The starting design is an antibody Fv that sits across a mostly helical face of a bacterial ABM domain-containing protein.

Target: MIIILARINVRPEKRRELRLTFQAIVEQLRKERGCLRANFYQAAENENEFLVVEEWATHKDTNDHLASDLITVLIGAGSLMVRPPEIMIHTVNNSKKFGSDYQ

Starting design: VH: QVQLVQSGAEVKKPGASVKVSCKASGYTFTSYSMSWVRQAPGQGLEWMGVILLGILTIYAQKLQGRVTMTTDTSTSTAYMELRSLRSDDTAVYYCARGRTTGDAVWGQGTTVTVSS VL: DIQMTQSPSSLSASVGDRVTITCRASEDIIFFLSWYQQKPGKAPKLLIYAASRLATGVPSRFSGSGSGTDFTLTISSLQPEDFATYYCQQGFNGFTFGQGTKLEIK

Folding the sequences together gives this model.
Amino acid sequence: MIIILARINVRPEKRRELRLTFQAIVEQLRKERGCLRANFYQAAENENEFLVVEEWATHKDTNDHLASDLITVLIGAGSLMVRPPEIMIHTVNNSKKFGSDYQ
Amino acid sequence: QVQLVQSGAEVKKPGASVKVSCKASGYTFTSYSMSWVRQAPGQGLEWMGVILLGILTIYAQKLQGRVTMTTDTSTSTAYMELRSLRSDDTAVYYCARGRTTGDAVWGQGTTVTVSS
Amino acid sequence: DIQMTQSPSSLSASVGDRVTITCRASEDIIFFLSWYQQKPGKAPKLLIYAASRLATGVPSRFSGSGSGTDFTLTISSLQPEDFATYYCQQGFNGFTFGQGTKLEIK
Repeated sequence: MIIILARINVRPEKRRELRLTFQAIVEQLRKERGCLRANFYQAAENENEFLVVEEWATHKDTNDHLASDLITVLIGAGSLMVRPPEIMIHTVNNSKKFGSDYQ
Repeated sequence: QVQLVQSGAEVKKPGASVKVSCKASGYTFTSYSMSWVRQAPGQGLEWMGVILLGILTIYAQKLQGRVTMTTDTSTSTAYMELRSLRSDDTAVYYCARGRTTGDAVWGQGTTVTVSS
Repeated sequence: DIQMTQSPSSLSASVGDRVTITCRASEDIIFFLSWYQQKPGKAPKLLIYAASRLATGVPSRFSGSGSGTDFTLTISSLQPEDFATYYCQQGFNGFTFGQGTKLEIK
């Protein structure tokens, strides 16, 4: 499983445009092969901070996604941001649900 | 099948405007980005701008202020308007569905001639 | 805007030859580079995307390589239908094209 985290700081006057753009991005992500989850979150403590969380089933599905238009949309949306988005890609070797170890 | 069908050829005078249409079919219009690209006679390809997912528009710096790209999602049609035309705007204008996944689709091209 | 410089601007080659065309970006574009083929009077045709991925229906004699700023298109054995103009295009910031490389029959 692969997790992609994009950390975003929007220019305050562009917040509405960024929100609409990223709502459309996550709708498209959920339709892509191997996308397990895609969400766009606004920080409760700072209305100008956002997080995109993507979960992908396989490395192949992730690499196809990274070669797609949706990544270029995220990069292109940098014009709405204070600084370029910080994108981290995490390879998850093991996952367990909280509490599963007490069985 | 995916198709992009553009409006017909145009002849314009310097100072006029042109608006080229690109009607998409065979796919979900708002799921893809749409680029506009032009090619002057005997010249290379020049990227003009892109509409990302029908929402965010980015223009080439050279054309900023003279170009407007819009969409009508109800008709699955993209538009490119170029204002204050000059003779060096004479070119074939293409719409292209921009995917980096191996399924690029181009319109047939629209010839715009700007002559005095 | 990111500038894309192709080399050479033209070349002559024979059927069966191995051909290499290079493309250099003015900035790091990671792997966001595509290669297009264009024949006179036709719209461009995508050959390679994401630096090295073969587009649908493109023969395996076409290959792409590179990352960062330096990229290469290779045609391993030229066919008669491969004589055309070739363009690179970056997709990292904007979608600017190289100036093109015209491949002619020798």

Binder residues carry the prefix H: (heavy chain) or L: (light chain), target residues carry none, and numbering is sequential along each chain. All structures and outcomes described here are predictions from a model, untested by experiment.

CDR-H2 lays H:L52, H:L53, H:I55, H:L56 and H:I58 on a largely nonpolar patch that includes T21, A24, I25, V73, G76 and A77. H:S31 hydrogen-bonds to Q28, while H:R99 pairs with E32 and makes a backbone hydrogen bond to D69. In the light chain, L:F31, L:F32, L:F92 and L:F95 cover L66, I71, T72 and I75, and L:R53 forms a salt bridge with D64. Each design is compared with the parent sequence, the best found up to that point.

With H:L52F, predicted affinity increases greatly. The leucine in CDR-H2 touches only V73, whereas the phenylalanine spans T72, V73 and G76. Glycine leaves a shallow hollow on a helix, which a flat ring probably covers well. This design becomes the parent sequence, and in it H:R99 pairs with D69.

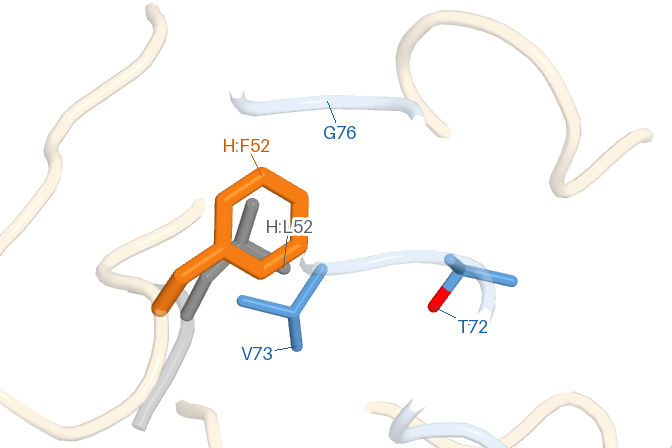
H:L52F beside T72, V73 and G76, with the old side chain gray, the new one orange and target residues blue. Each close-up shows one of several predicted models, with close polar atoms joined by dashes; the description keeps to bonds found in a majority of the models.

L:R53N ranks far lower. The CDR-L2 arginine pairs with D64 and rests against A67, but the short, neutral asparagine keeps no steady contact. The pose shifts, and CDR-H2 trades contacts with V73, G76 and L80 for others with I25 and L70. The salt bridge may therefore help to orient the whole Fv.

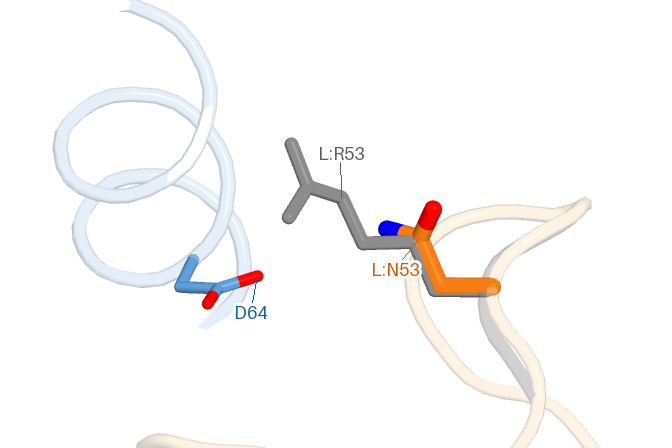
L:R53N and D64, with the old binder laid onto the new pose.

The combination H:L56H/H:R99Y/L:F32V is far inferior by the score. The model cannot place it with confidence. In the parent sequence, H:L56 lies on T21, A77 and L80, H:R99 pairs with D69, and L:F32 covers I71, T72 and I75. With all these sites altered together, the loss cannot be assigned to any one.

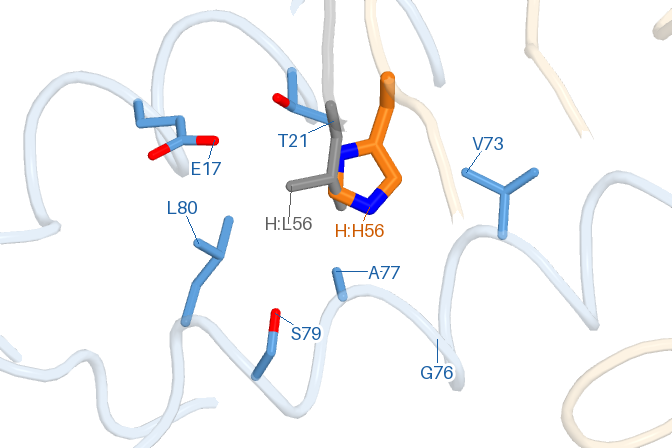
H:L56H among target residues including T21, A77 and L80.

Made alone, H:R99Y decreases predicted affinity. Tyrosine at this CDR-H3 position makes a main-chain hydrogen bond with D69 but cannot replace the salt bridge. H:S33 gains a hydrogen bond to D69, while H:F52 leaves G76 and H:L53 leaves V73. In this loop, the new bonds apparently do not repay those losses.

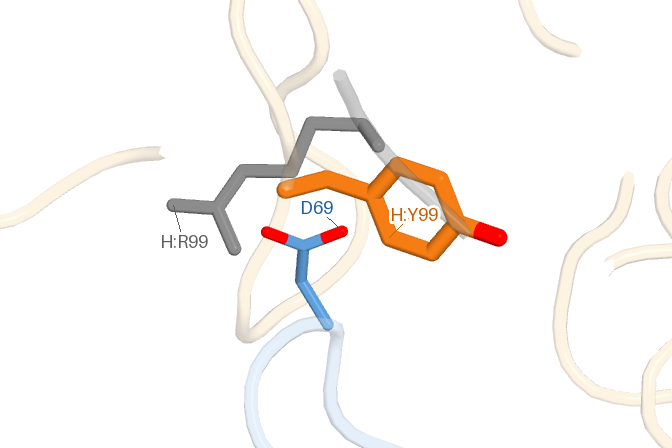
H:R99Y next to D69.

H:I55R/L:F92W/L:F95Y ranks far below the parent sequence. The arginine keeps the isoleucine's contact with L20 but loses T21. In CDR-L3, tryptophan still meets I75, and tyrosine stays on T72 while adding a hydrogen bond to D69. However, H:R99 loses its salt bridge to that aspartate, and CDR-H2 loses contacts with V73 and G76. A new bond can thus accompany a poorer interface, though no edit is singled out here.

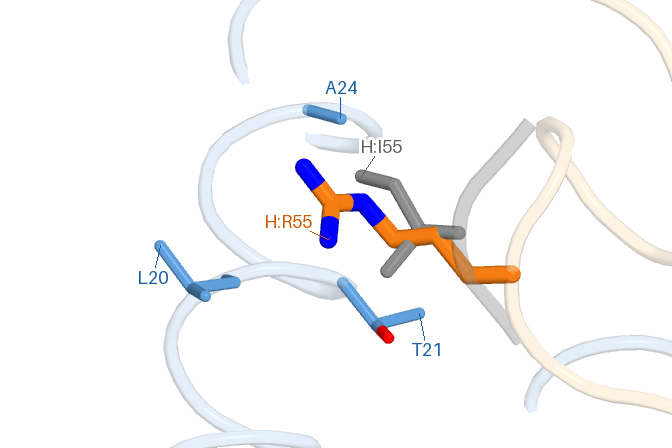
H:I55R near L20, T21 and A24.

For H:R99L, predicted affinity falls. Leucine has no charge to offer D69 and makes no steady contact, although H:S33 picks up hydrogen bonds to the aspartate. As with tyrosine, removing the arginine without changing anything else seems to cost more than the serine can recover.

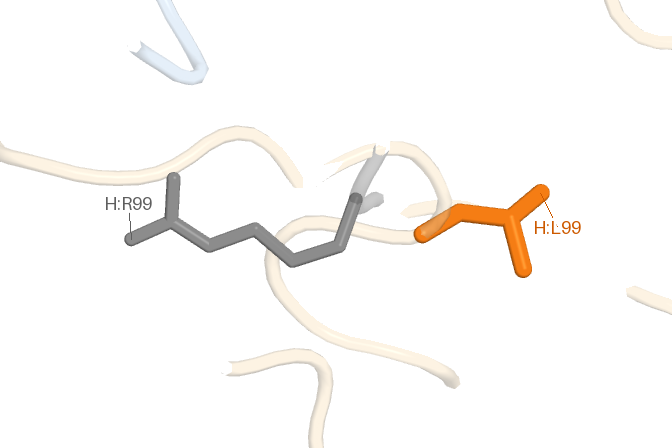
H:R99L with the old binder laid onto the new pose, and no target residue close enough to be drawn.

L:F31M/L:F32L/L:G91A ranks about level with the parent sequence, which is retained. Methionine takes over the ring's contact with L66, and leucine keeps T72 while giving up I71 and I75. Alanine, like the glycine before it, only grazes T72. CDR-L1 appears to tolerate these nonaromatic hydrophobic side chains, at least in this combination.

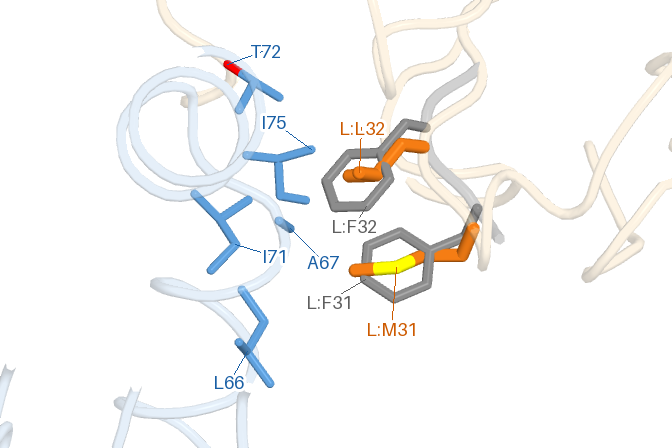
L:F32L and L:F31M against L66, I71, T72 and I75.

H:R99Y/H:T100G/L:F31Y is superior by the score. H:Y99 gives up the salt bridge but now lies against S68 and D69, hydrogen-bonding to the backbone of A67 and, through its own backbone, to D69. H:G100 loses the threonine's side-chain bond to D69 and keeps a main-chain one. L:Y31 preserves the packing on L66 and adds a hydrogen bond to its backbone.

Since H:R99Y alone ranks lower, its companions make the difference. Glycine may let the loop settle the ring into place, or the new light-chain hydroxyl may supply the gain; this design does not separate them. All three edits pass into the parent sequence.

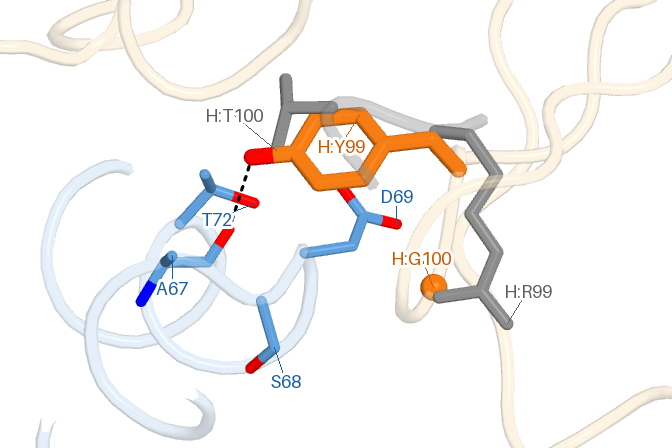
H:R99Y and H:T100G alongside A67, S68, D69 and T72.

Predicted affinity rises with L:G91Q, and the edit is carried forward. Both glycine and glutamine at this CDR-L3 position merely brush T72, and L:F95 loses its packing on that residue. The contacts do not explain the improvement.

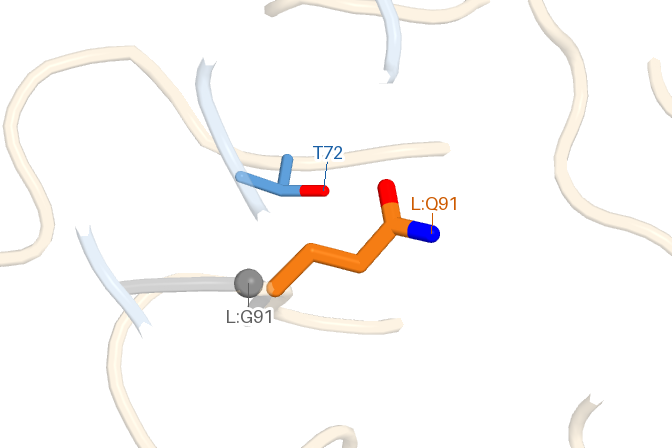
L:G91Q near T72.

H:G98N leaves predicted affinity essentially unchanged and is not kept. Where the CDR-H3 glycine hardly reaches D69, asparagine packs against it and forms a hydrogen bond. Meanwhile H:Y99 loses its bond to A67, and L:F32 loses I75. The gains and losses plausibly cancel.

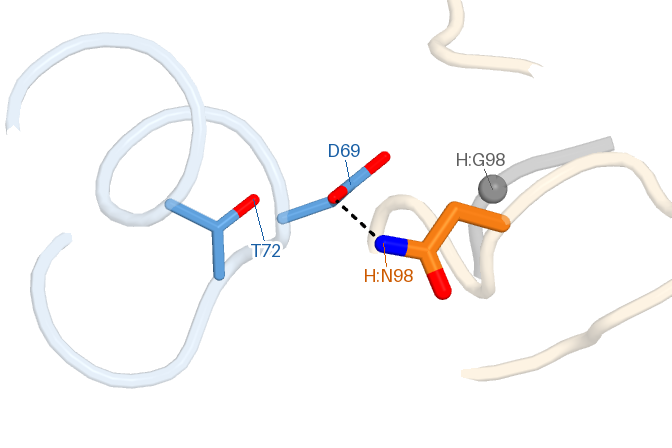
H:G98N beside D69 and T72.

H:L53K brings a large decrease in predicted affinity. The CDR-H2 leucine nestles among A24, I25, Q28 and V73. Lysine keeps only A24 of these, bonding to its backbone, and reaches out to form a salt bridge with E27. H:F52 also moves off G76 toward A24 and L70. An exposed ion pair is probably poor payment for the lost nonpolar packing.

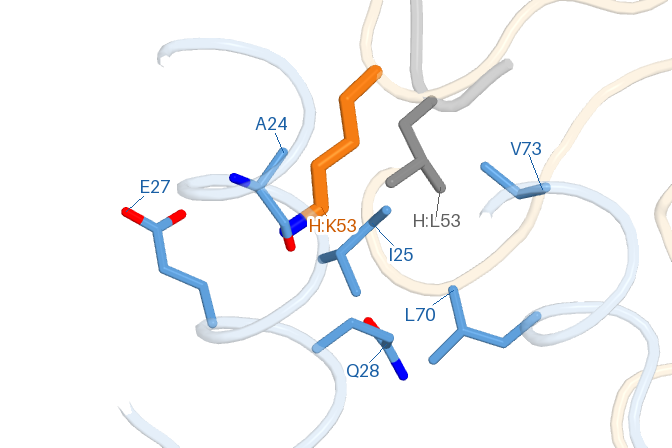
H:L53K with A24, I25, E27, Q28 and V73.

By the score, H:T30N/H:L56I/L:Y31D is far inferior, and its placement on the target is uncertain. H:T30 in CDR-H1 has only a marginal contact with Q28 to lose. The other edits change the branching of the side chain on T21, A77 and L80, and replace the ring on L66 with a short acid. Either could be harmful, but their effects are not separated.

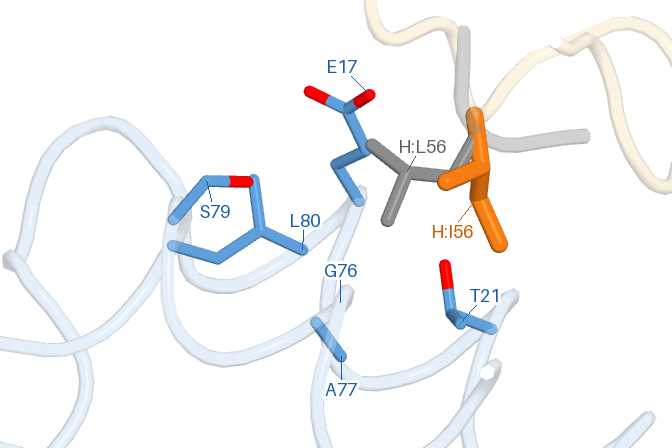
H:L56I near T21, A77 and L80, with the variant laid onto the earlier design's pose.

The single edit H:L56T ranks far lower. Threonine loses the leucine's contacts with T21, A77 and L80 and just skims V73. Nearby contacts rearrange: H:F52 leaves G76, H:I55 replaces H:L53 on A24, and H:T30 replaces H:S31 as the partner of Q28. The leucine's reach and nonpolar surface seem to help seat CDR-H2.

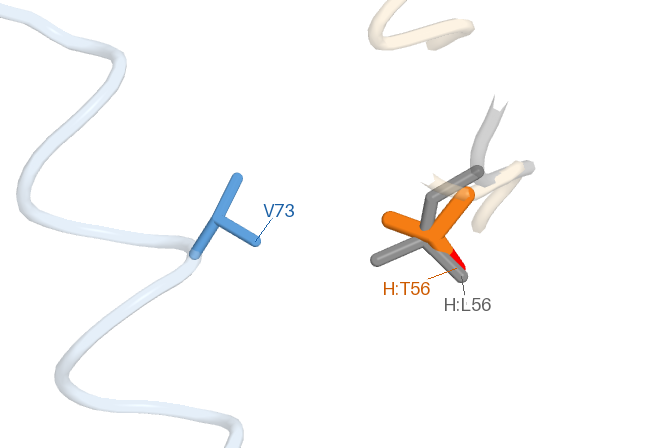
H:L56T and V73, with the old binder laid onto the new pose.

With L:F95T, predicted affinity decreases. In the current parent sequence this CDR-L3 ring has little contact with T72, and threonine has no steady contact at all. L:Q91 moves onto T72, but the heavy chain loses contacts with Q28, V73 and G76. Direct contacts explain little here; the ring may instead support the loops where the two chains meet.

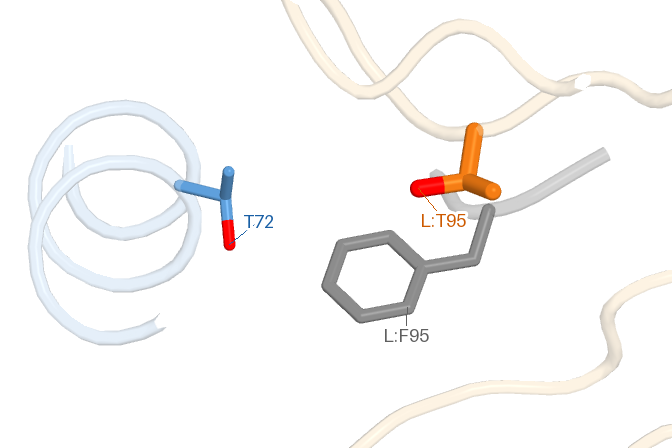
L:F95T near T72.

H:L56H/L:R53H/L:F92L ranks much lower, and no reliable pose emerges. The edits put a polar ring at the nonpolar H:L56 site, remove the arginine that engages N63, D64 and A67, and shrink the side chain on I75. The result agrees with the single edits at H:L56 and L:R53, but says little about L:F92 itself.

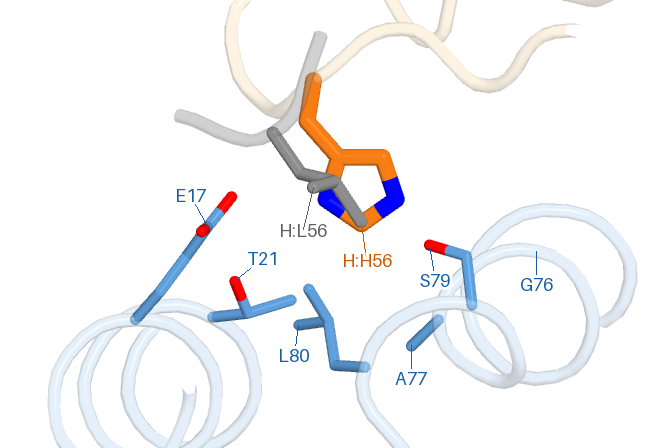
H:L56H facing T21, A77 and L80.

Predicted affinity drops sharply for H:L53Q. Glutamine holds none of the leucine's contacts with A24, I25, Q28 and V73. Its neighbours shift too, losing the hydrogen bond to Q28 and the packing on G76 and L80, despite new contacts with A24, D69 and L70. Both neutral and charged replacements fare badly, suggesting that this site needs a nonpolar side chain.

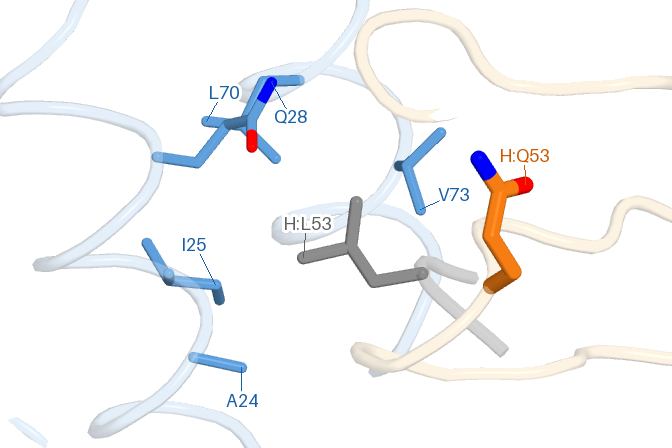
H:L53Q among A24, I25, Q28, L70 and V73.

L:F32D is far inferior by the score. The model no longer settles on a trustworthy arrangement of the complex. The phenylalanine covers I71, T72 and I75, where an aspartate would have to shed water without finding a positive partner. The earlier tolerance of leucine, in combination, suggests that hydrophobic character matters more here than aromaticity.

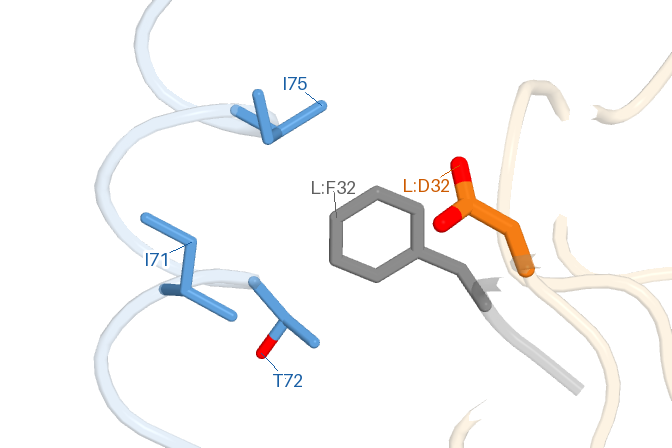
L:F32D by I71, T72 and I75, with the variant laid onto the earlier design's pose.

The best design overall is H:L52F/H:R99Y/H:T100G/L:F31Y/L:G91Q. It ranks far above the starting design, and its interface is predicted with confidence.

Final design: VH: QVQLVQSGAEVKKPGASVKVSCKASGYTFTSYSMSWVRQAPGQGLEWMGVIFLGILTIYAQKLQGRVTMTTDTSTSTAYMELRSLRSDDTAVYYCARGYGTGDAVWGQGTTVTVSS VL: DIQMTQSPSSLSASVGDRVTITCRASEDIIYFLSWYQQKPGKAPKLLIYAASRLATGVPSRFSGSGSGTDFTLTISSLQPEDFATYYCQQQFNGFTFGQGTKLEIK

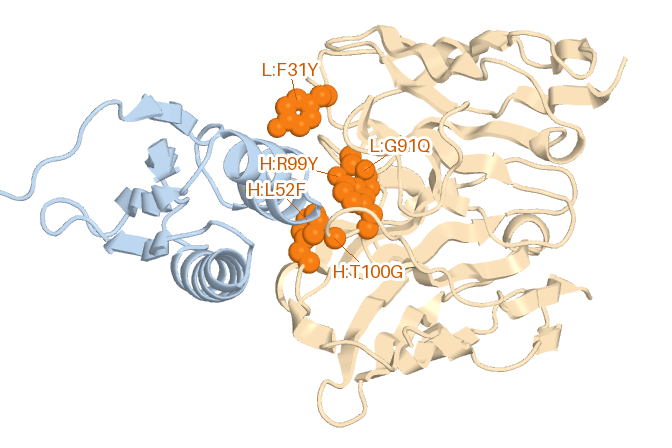
The final complex, with the target pale blue, the binder pale orange and side chains that differ from the start as orange spheres.

Against this target, the predictions favor a hydrophobic CDR-H2: an aromatic ring at H:52 over V73 and G76, leucine at H:53 among A24, I25 and V73, and leucine at H:56 on T21, A77 and L80. In the light chain they favor a sizeable nonpolar residue at L:32 against I71, T72 and I75, and a long, positive side chain at L:53 to meet D64. They also prefer phenylalanine to threonine at L:95 and glutamine to glycine at L:91, although neither makes much direct contact.

Along the stretch from L66 to D69, the predictions favor hydrogen bonds to the target backbone from tyrosines at H:99 and L:31, taken as a set with glycine at H:100. Without those companions, arginine is preferred at H:99. They disfavor polar or charged side chains at H:53 and H:56, an acid at L:32, and trading established nonpolar packing for a new hydrogen bond or salt bridge.